# A nanobody at the surface of a DsrE/DsrF-like protein

The target, a bacterial DsrE/DsrF-like family protein: MKKILVSLGVSLLLTTSSFADDNSAKGLNIIITSGDAQTQMMGMVLSTMTLKQGKEVNMTLCSNAGDLAIKNTESPKLKPQDKSPKMLLDNLIKNGAKVQVCPLYLPNIEKTESDLIDGVTVAKPNEVASKLLDKNYQNLSY

The starting binder, a 113-residue nanobody: EVQLVESGGGVVQPGGSLRLSCVASRITISDYAIAWYRQTPGNQRDWLATISVNGNTNYADSVKGRFTVSRDNAKNTVYLQMNSLRPEDTALYYCRDGGHDYWGQGTLVTVSS

The site centres on the target's helical Ile93, Lys94 and Asn95, followed by Gly96, Ala97 and the strand residue Lys98. Nearby lie the stretch from Leu51 to Glu56, Lys71, and a loop holding Asp118 and Gly119. The starting binder meets this surface mainly through CDR2 and its framework. Numbering runs sequentially along each chain, rather than following an antibody scheme.

All structures and outcomes here are computed predictions, with no binding measured. Each round makes substitutions in the binder and compares the variant with the parent sequence, the best design so far.

## CDR2 and CDR1 along the target's helix

Round 1. What happens when CDR2 takes T50F, N58H and Y59F?

Result: The variant scores far below the parent sequence and has no reliable pose. In the parent, the binder's Thr50, Asn58 and Tyr59 all hydrogen-bond to target backbone: at Lys94, at Ile93 and Ala97, and at Gly119, respectively. Rings at 50 and 58 may crowd that backbone.

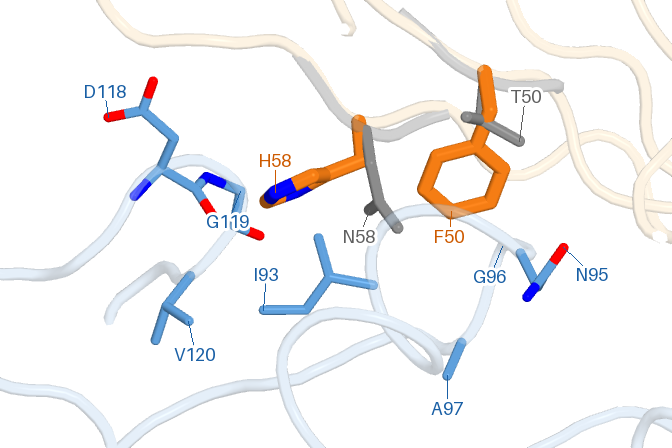
N58H and T50F laid onto the parent's pose near target Ile93, Asn95 and Ala97, with old side chains gray, new ones orange and target residues blue. Each close-up shows one of several predicted models, with close polar atoms joined by dashes; only those that persist from model to model count as bonds in the text.

Round 2. How do A33V in CDR1 and Y59S in CDR2 fare?

Result: They are predicted to diminish binding sharply, leaving the pose uncertain. The binder's Ala33 only grazes target Asn95, and Tyr59 bonds to Gly119 through its backbone, which serine also has. These contacts do not explain the loss.

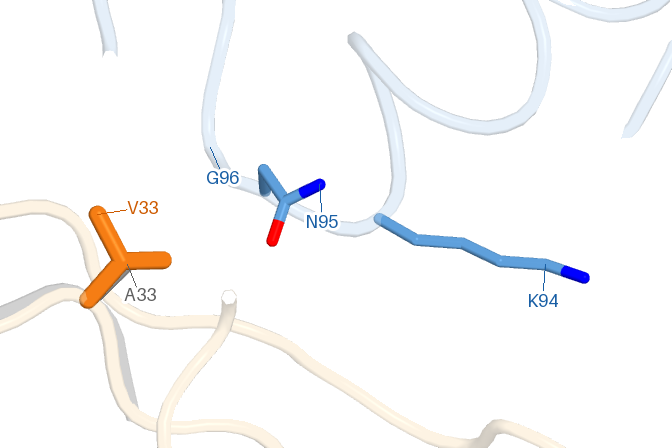
A33V laid onto the parent's pose beside target Lys94, Asn95 and Gly96.

Round 3. What about two phenylalanines, A35F in CDR1 and N58F?

Result: This pair scores far below the parent sequence, with no dependable placement. The binder's Ala35 just reaches target Lys94, so a ring may lack room there. Phenylalanine at 58 also cannot make asparagine's side-chain hydrogen bonds.

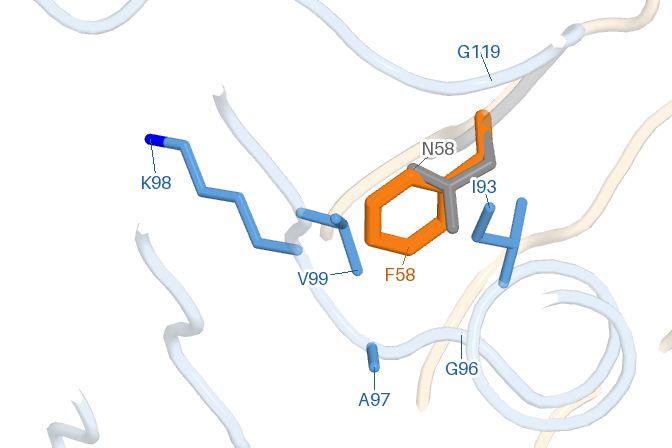
N58F laid onto the parent's pose near target Ile93, Ala97 and Gly119.

## The centre of the site and its flanks

Round 4. What comes of T50V and N56F in CDR2, with G99I in CDR3?

Result: Together they are predicted to boost binding, and the variant becomes the parent sequence. The binder's Ile99 rests against target Lys52, where glycine had no steady contact. Val50 and Phe56 give up hydrogen bonds to target Lys94 and Gly96 but keep nonpolar contact in that stretch. Binder Trp47 now bonds to the Lys94 backbone, and Asn58 shifts to target Gly119. The added CDR3 packing may outweigh the lost bonds.

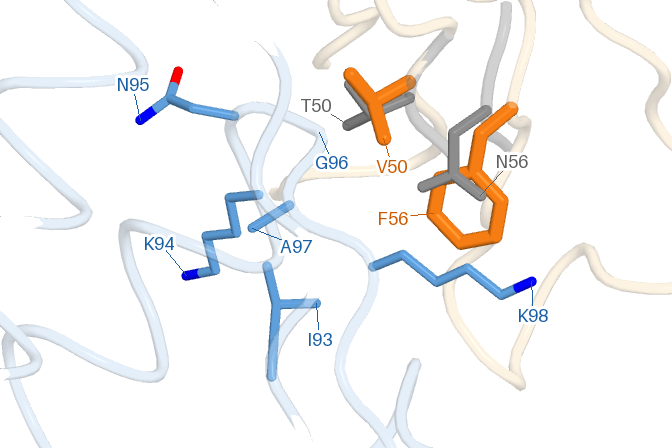
T50V and N56F along target Ile93 to Lys98.

Round 5. How does CDR2 respond to N54G and Y59K?

Result: The variant scores above the parent sequence and replaces it. The binder's position 54 loses its hydrogen bond to target Glu56, while Val53 gains contact with target Gly54. Binder Lys59 only brushes target Gly119, as tyrosine does in the parent. Glycine may let the loop settle, or lysine may suit the nearby acidic Asp118, though no salt bridge appears.

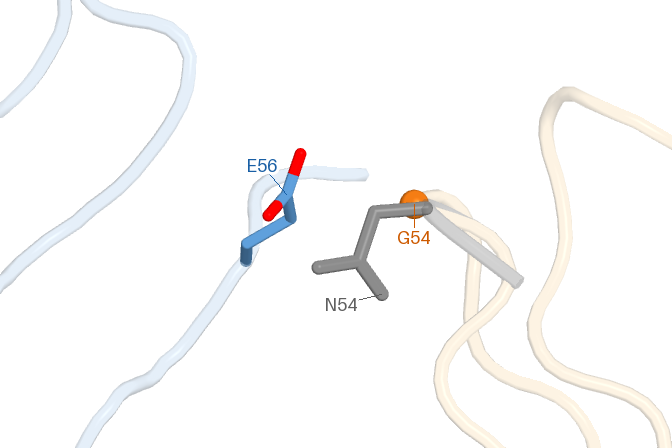
N54G beside target Glu56.

Round 6. Where do two threonines, A33T and V50T, lead?

Result: This combination scores below the parent sequence. The binder's Thr50 recovers its bond to the target's Lys94 backbone, and Thr33 presses against Asn95. However, binder Trp47 loses its own bond to Lys94, and Val53 leaves target Gly54. A restored hydrogen bond can come with losses elsewhere.

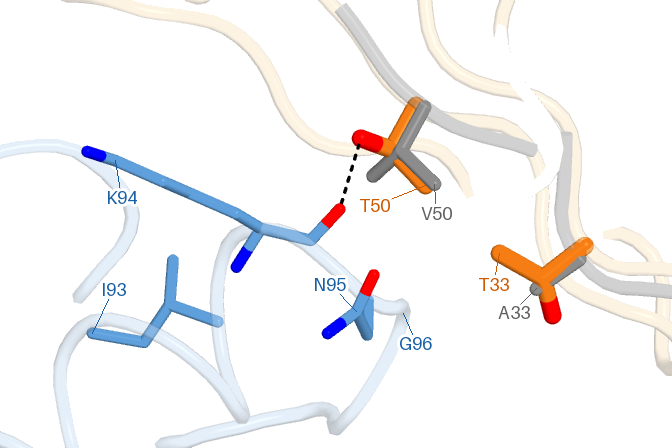
V50T and A33T beside target Ile93 to Gly96.

Round 7. What is the effect of N58K with I99G?

Result: Predicted binding is greatly diminished, and no trustworthy pose emerges. Glycine removes the binder side chain that, in the parent, lies against target Leu51, Lys52 and Asn95. Lysine replaces the short amide bonded to target Gly119. Either change could be responsible.

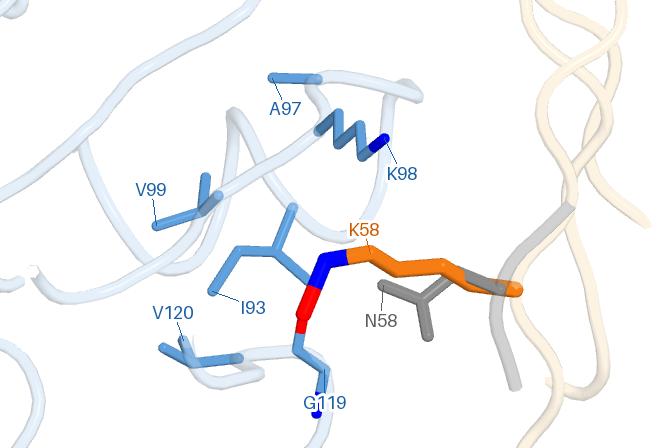
N58K near target Ile93, Lys98 and Gly119.

Round 8. How does S52G in CDR2 work with G98Y in CDR3?

Result: The pair is predicted to diminish binding. The binder's Tyr98 reaches target Leu51, Lys52 and Asn95 and hydrogen-bonds to Asn91, but glycine's backbone bond to Asn95 disappears. Removing binder Ser52 also loosens contact with target Gly96. The ring's new contacts apparently do not cover the costs.

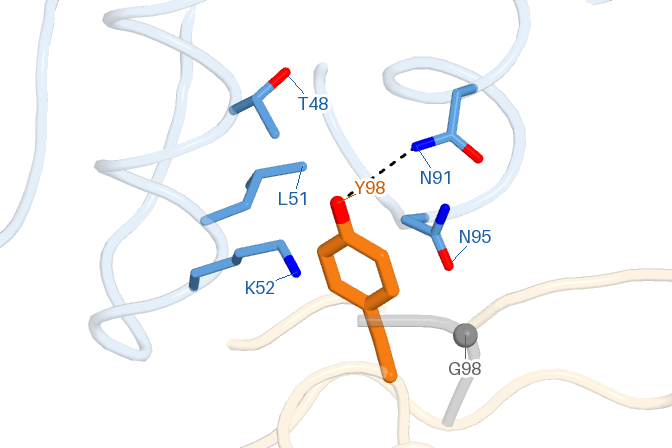
G98Y among target Leu51, Lys52, Asn91 and Asn95.

Round 9. What follows from N58R and, in CDR3, H100K?

Result: The variant lands far below the parent sequence in score. The binder's Arg58 keeps the bond to target Gly119 and adds one to Thr121, while Lys100 loses histidine's faint touch on target Lys52. The contacts leave so large a drop unexplained, although extra positive charge may suit this lysine-rich surface poorly.

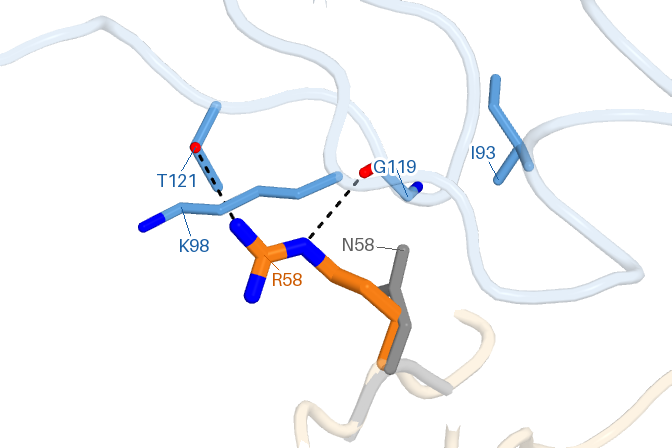
N58R near target Lys98, Gly119 and Thr121.

Round 10. What do D31R in CDR1 and F56I do?

Result: They score below the parent sequence. The binder's position 31 still only skims target Gly54, and Ile56 lies against Lys98 as phenylalanine does. Binder Asn58 swings from target Gly119 back to Ile93 and Ala97. No clear cause stands out.

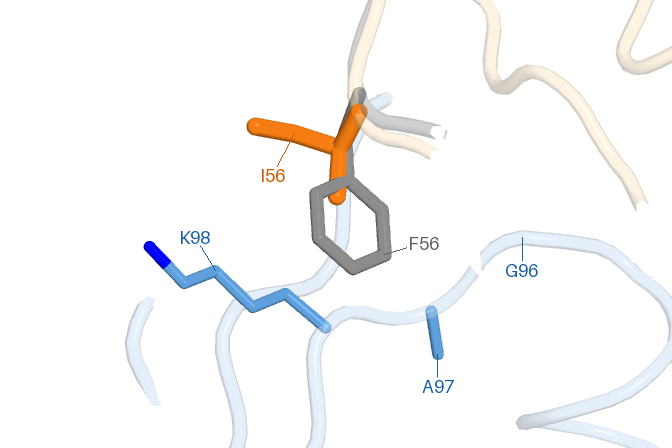
F56I beside target Gly96, Ala97 and Lys98.

Round 11. How do D31Y, V53F and G98N fare across the three CDRs?

Result: A steep fall in binding is predicted. The binder's Phe53 spreads over target Leu51, Gly54 and Lys55, while Tyr31 hardly meets the target. Binder Asn98 touches target Asn95 but lacks glycine's backbone bond, echoing round 8, though its share of the loss is unknown.

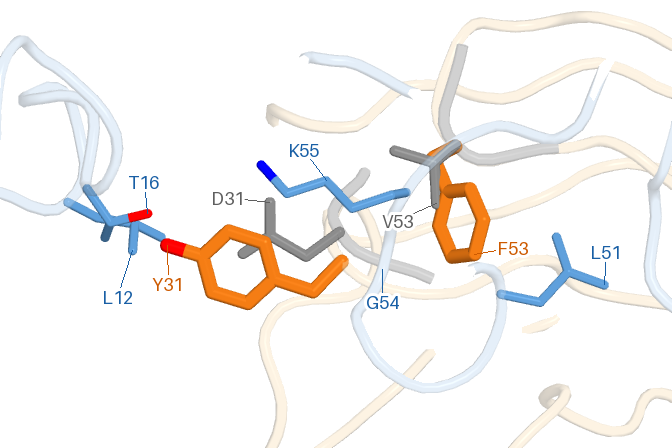
V53F and D31Y near target Leu51, Gly54 and Lys55.

## The backbone around target Gly96 and its surroundings

Round 12. What happens with V50T and F56N, which restore two starting residues?

Result: The variant scores above the parent sequence and is carried forward. The binder's Thr50 and Asn56 again hydrogen-bond to the backbone of target Lys94 and Gly96. Binder Trp47 and Asn58 return to target Ile93, giving up their bonds to Lys94 and Gly119. Small polar side chains seem to suit this exposed backbone, so round 4 may owe its gain to Ile99. Round 6 also contains V50T, which suggests that its partner substitution matters.

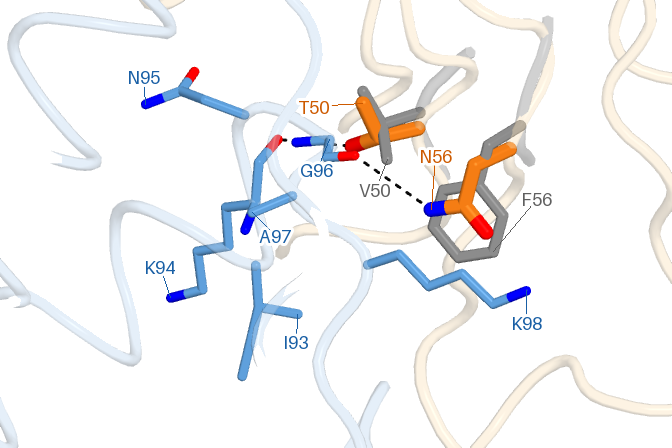
V50T and F56N along target Ile93 to Lys98.

Round 13. What does T50F do alongside G54N?

Result: Binding is predicted to diminish greatly, and the pose is unresolved. As in round 1, phenylalanine removes the binder hydroxyl that bonds to target Lys94 and adds bulk. Asn54 is compatible with a pose in the starting design, making Phe50 the likelier cause.

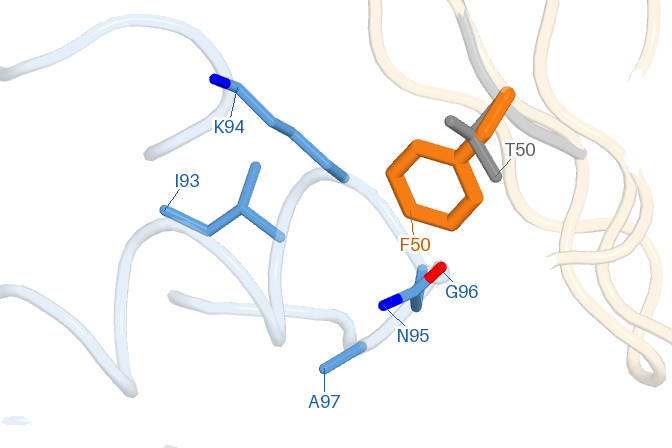
T50F laid onto the parent's pose beside target Ile93 to Ala97.

Round 14. How do V53N, G98T and I99F compare with the parent sequence?

Result: The trio scores below it. The binder's Asn53 gains a bond to the backbone of target Gly54, and Thr98 leans on Asn95. Yet Phe99 keeps only Lys52, losing isoleucine's contact with Leu51 and Asn95, and binder Trp47 leaves target Ile93. A flat ring may fit this patch less well than a branched chain.

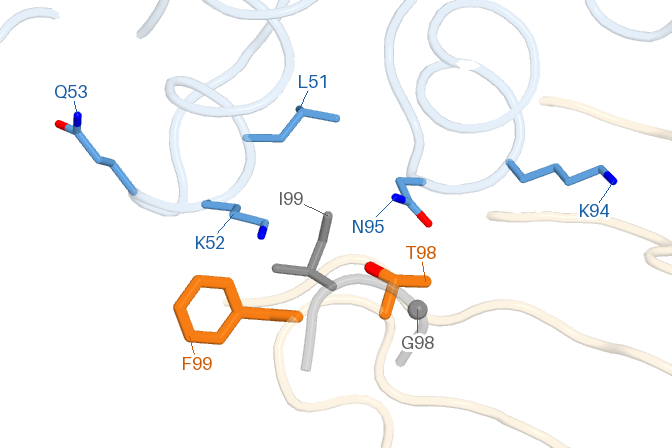
I99F and G98T near target Leu51, Lys52 and Asn95.

Round 15. What about three charged residues, A35R, G54D and G98R?

Result: The design scores far below the parent sequence and cannot be placed reliably. Long arginines replace tiny binder residues beside target Lys94 and Asn95, and aspartate arrives near target Glu56. Crowding and like-charge repulsion are both plausible.

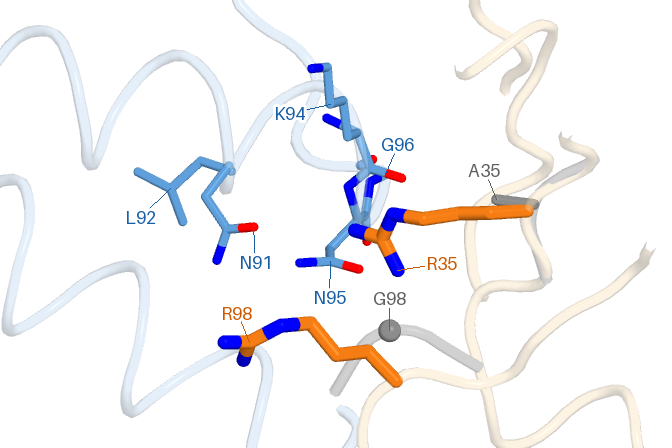
G98R and A35R laid onto the parent's pose near target Asn91, Lys94 and Asn95.

Round 16. What is the outcome of D31P with T50E?

Result: These substitutions are predicted to diminish binding heavily, with no settled pose. The binder's Thr50 donates a hydrogen bond to the backbone of target Lys94, which charged glutamate cannot do. Proline may also reshape CDR1, although Asp31 scarcely contacts the target.

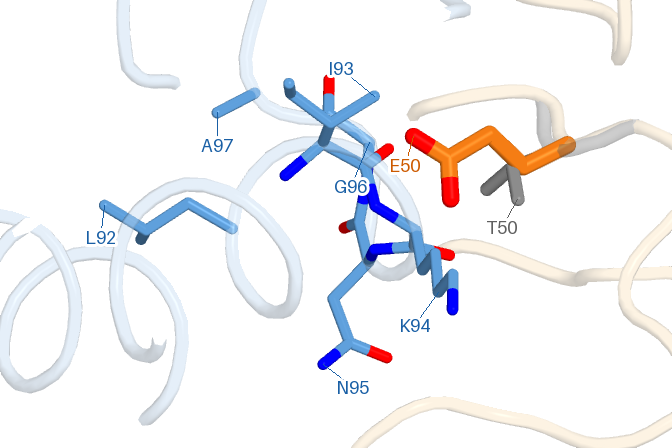
T50E laid onto the parent's pose beside target Leu92 to Ala97.

## What this target wants

The best design overall comes from round 12: EVQLVESGGGVVQPGGSLRLSCVASRITISDYAIAWYRQTPGNQRDWLATISVGGNTNKADSVKGRFTVSRDNAKNTVYLQMNSLRPEDTALYYCRDGIHDYWGQGTLVTVSS

It retains N54G, Y59K and G99I, scores far above the start, and has a confidently predicted interface.

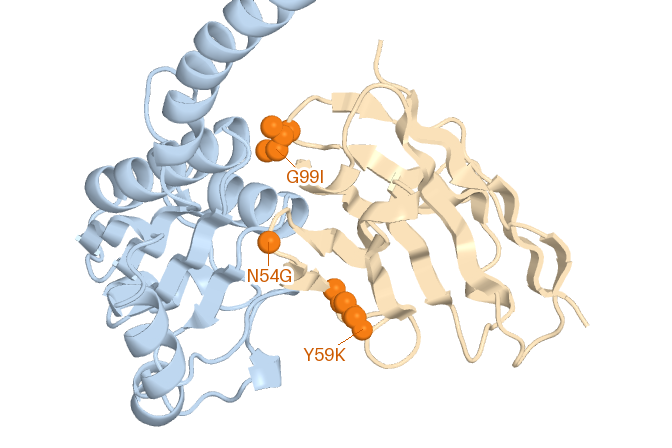
The final complex, with the target pale blue, the binder pale orange and side chains that differ from the start as orange spheres.

The predictions favor compact polar side chains facing the target's backbone from Ile93 to Ala97. Binder Thr50 bonds to Lys94, Asn56 to Gly96, and Asn58 to Ile93 and Ala97, while Ser52 rests against Gly96. In the framework, Trp47 covers target Ile93 and Lys94, and Asp61 forms a salt bridge with Lys71 despite lying near Asp118. Neither framework position is varied here.

On the flank, the predictions favor a branched hydrophobic residue, Ile99, against target Leu51, Lys52 and Asn95, with glycine kept at binder position 98. Binder Gly54 and Lys59 are favored as a pair, although neither makes substantial contact.

The changes to avoid, judging by the predictions, are phenylalanine or glutamate at binder position 50, rings or long basic side chains at 58, and added bulk at 33, 35 or 98. Each appears only alongside other substitutions, so these warnings are inferences. Extra contacts alone do not ensure a better design; the favored arrangement keeps the hydrogen bonds to the target's backbone and adds nonpolar packing beside them.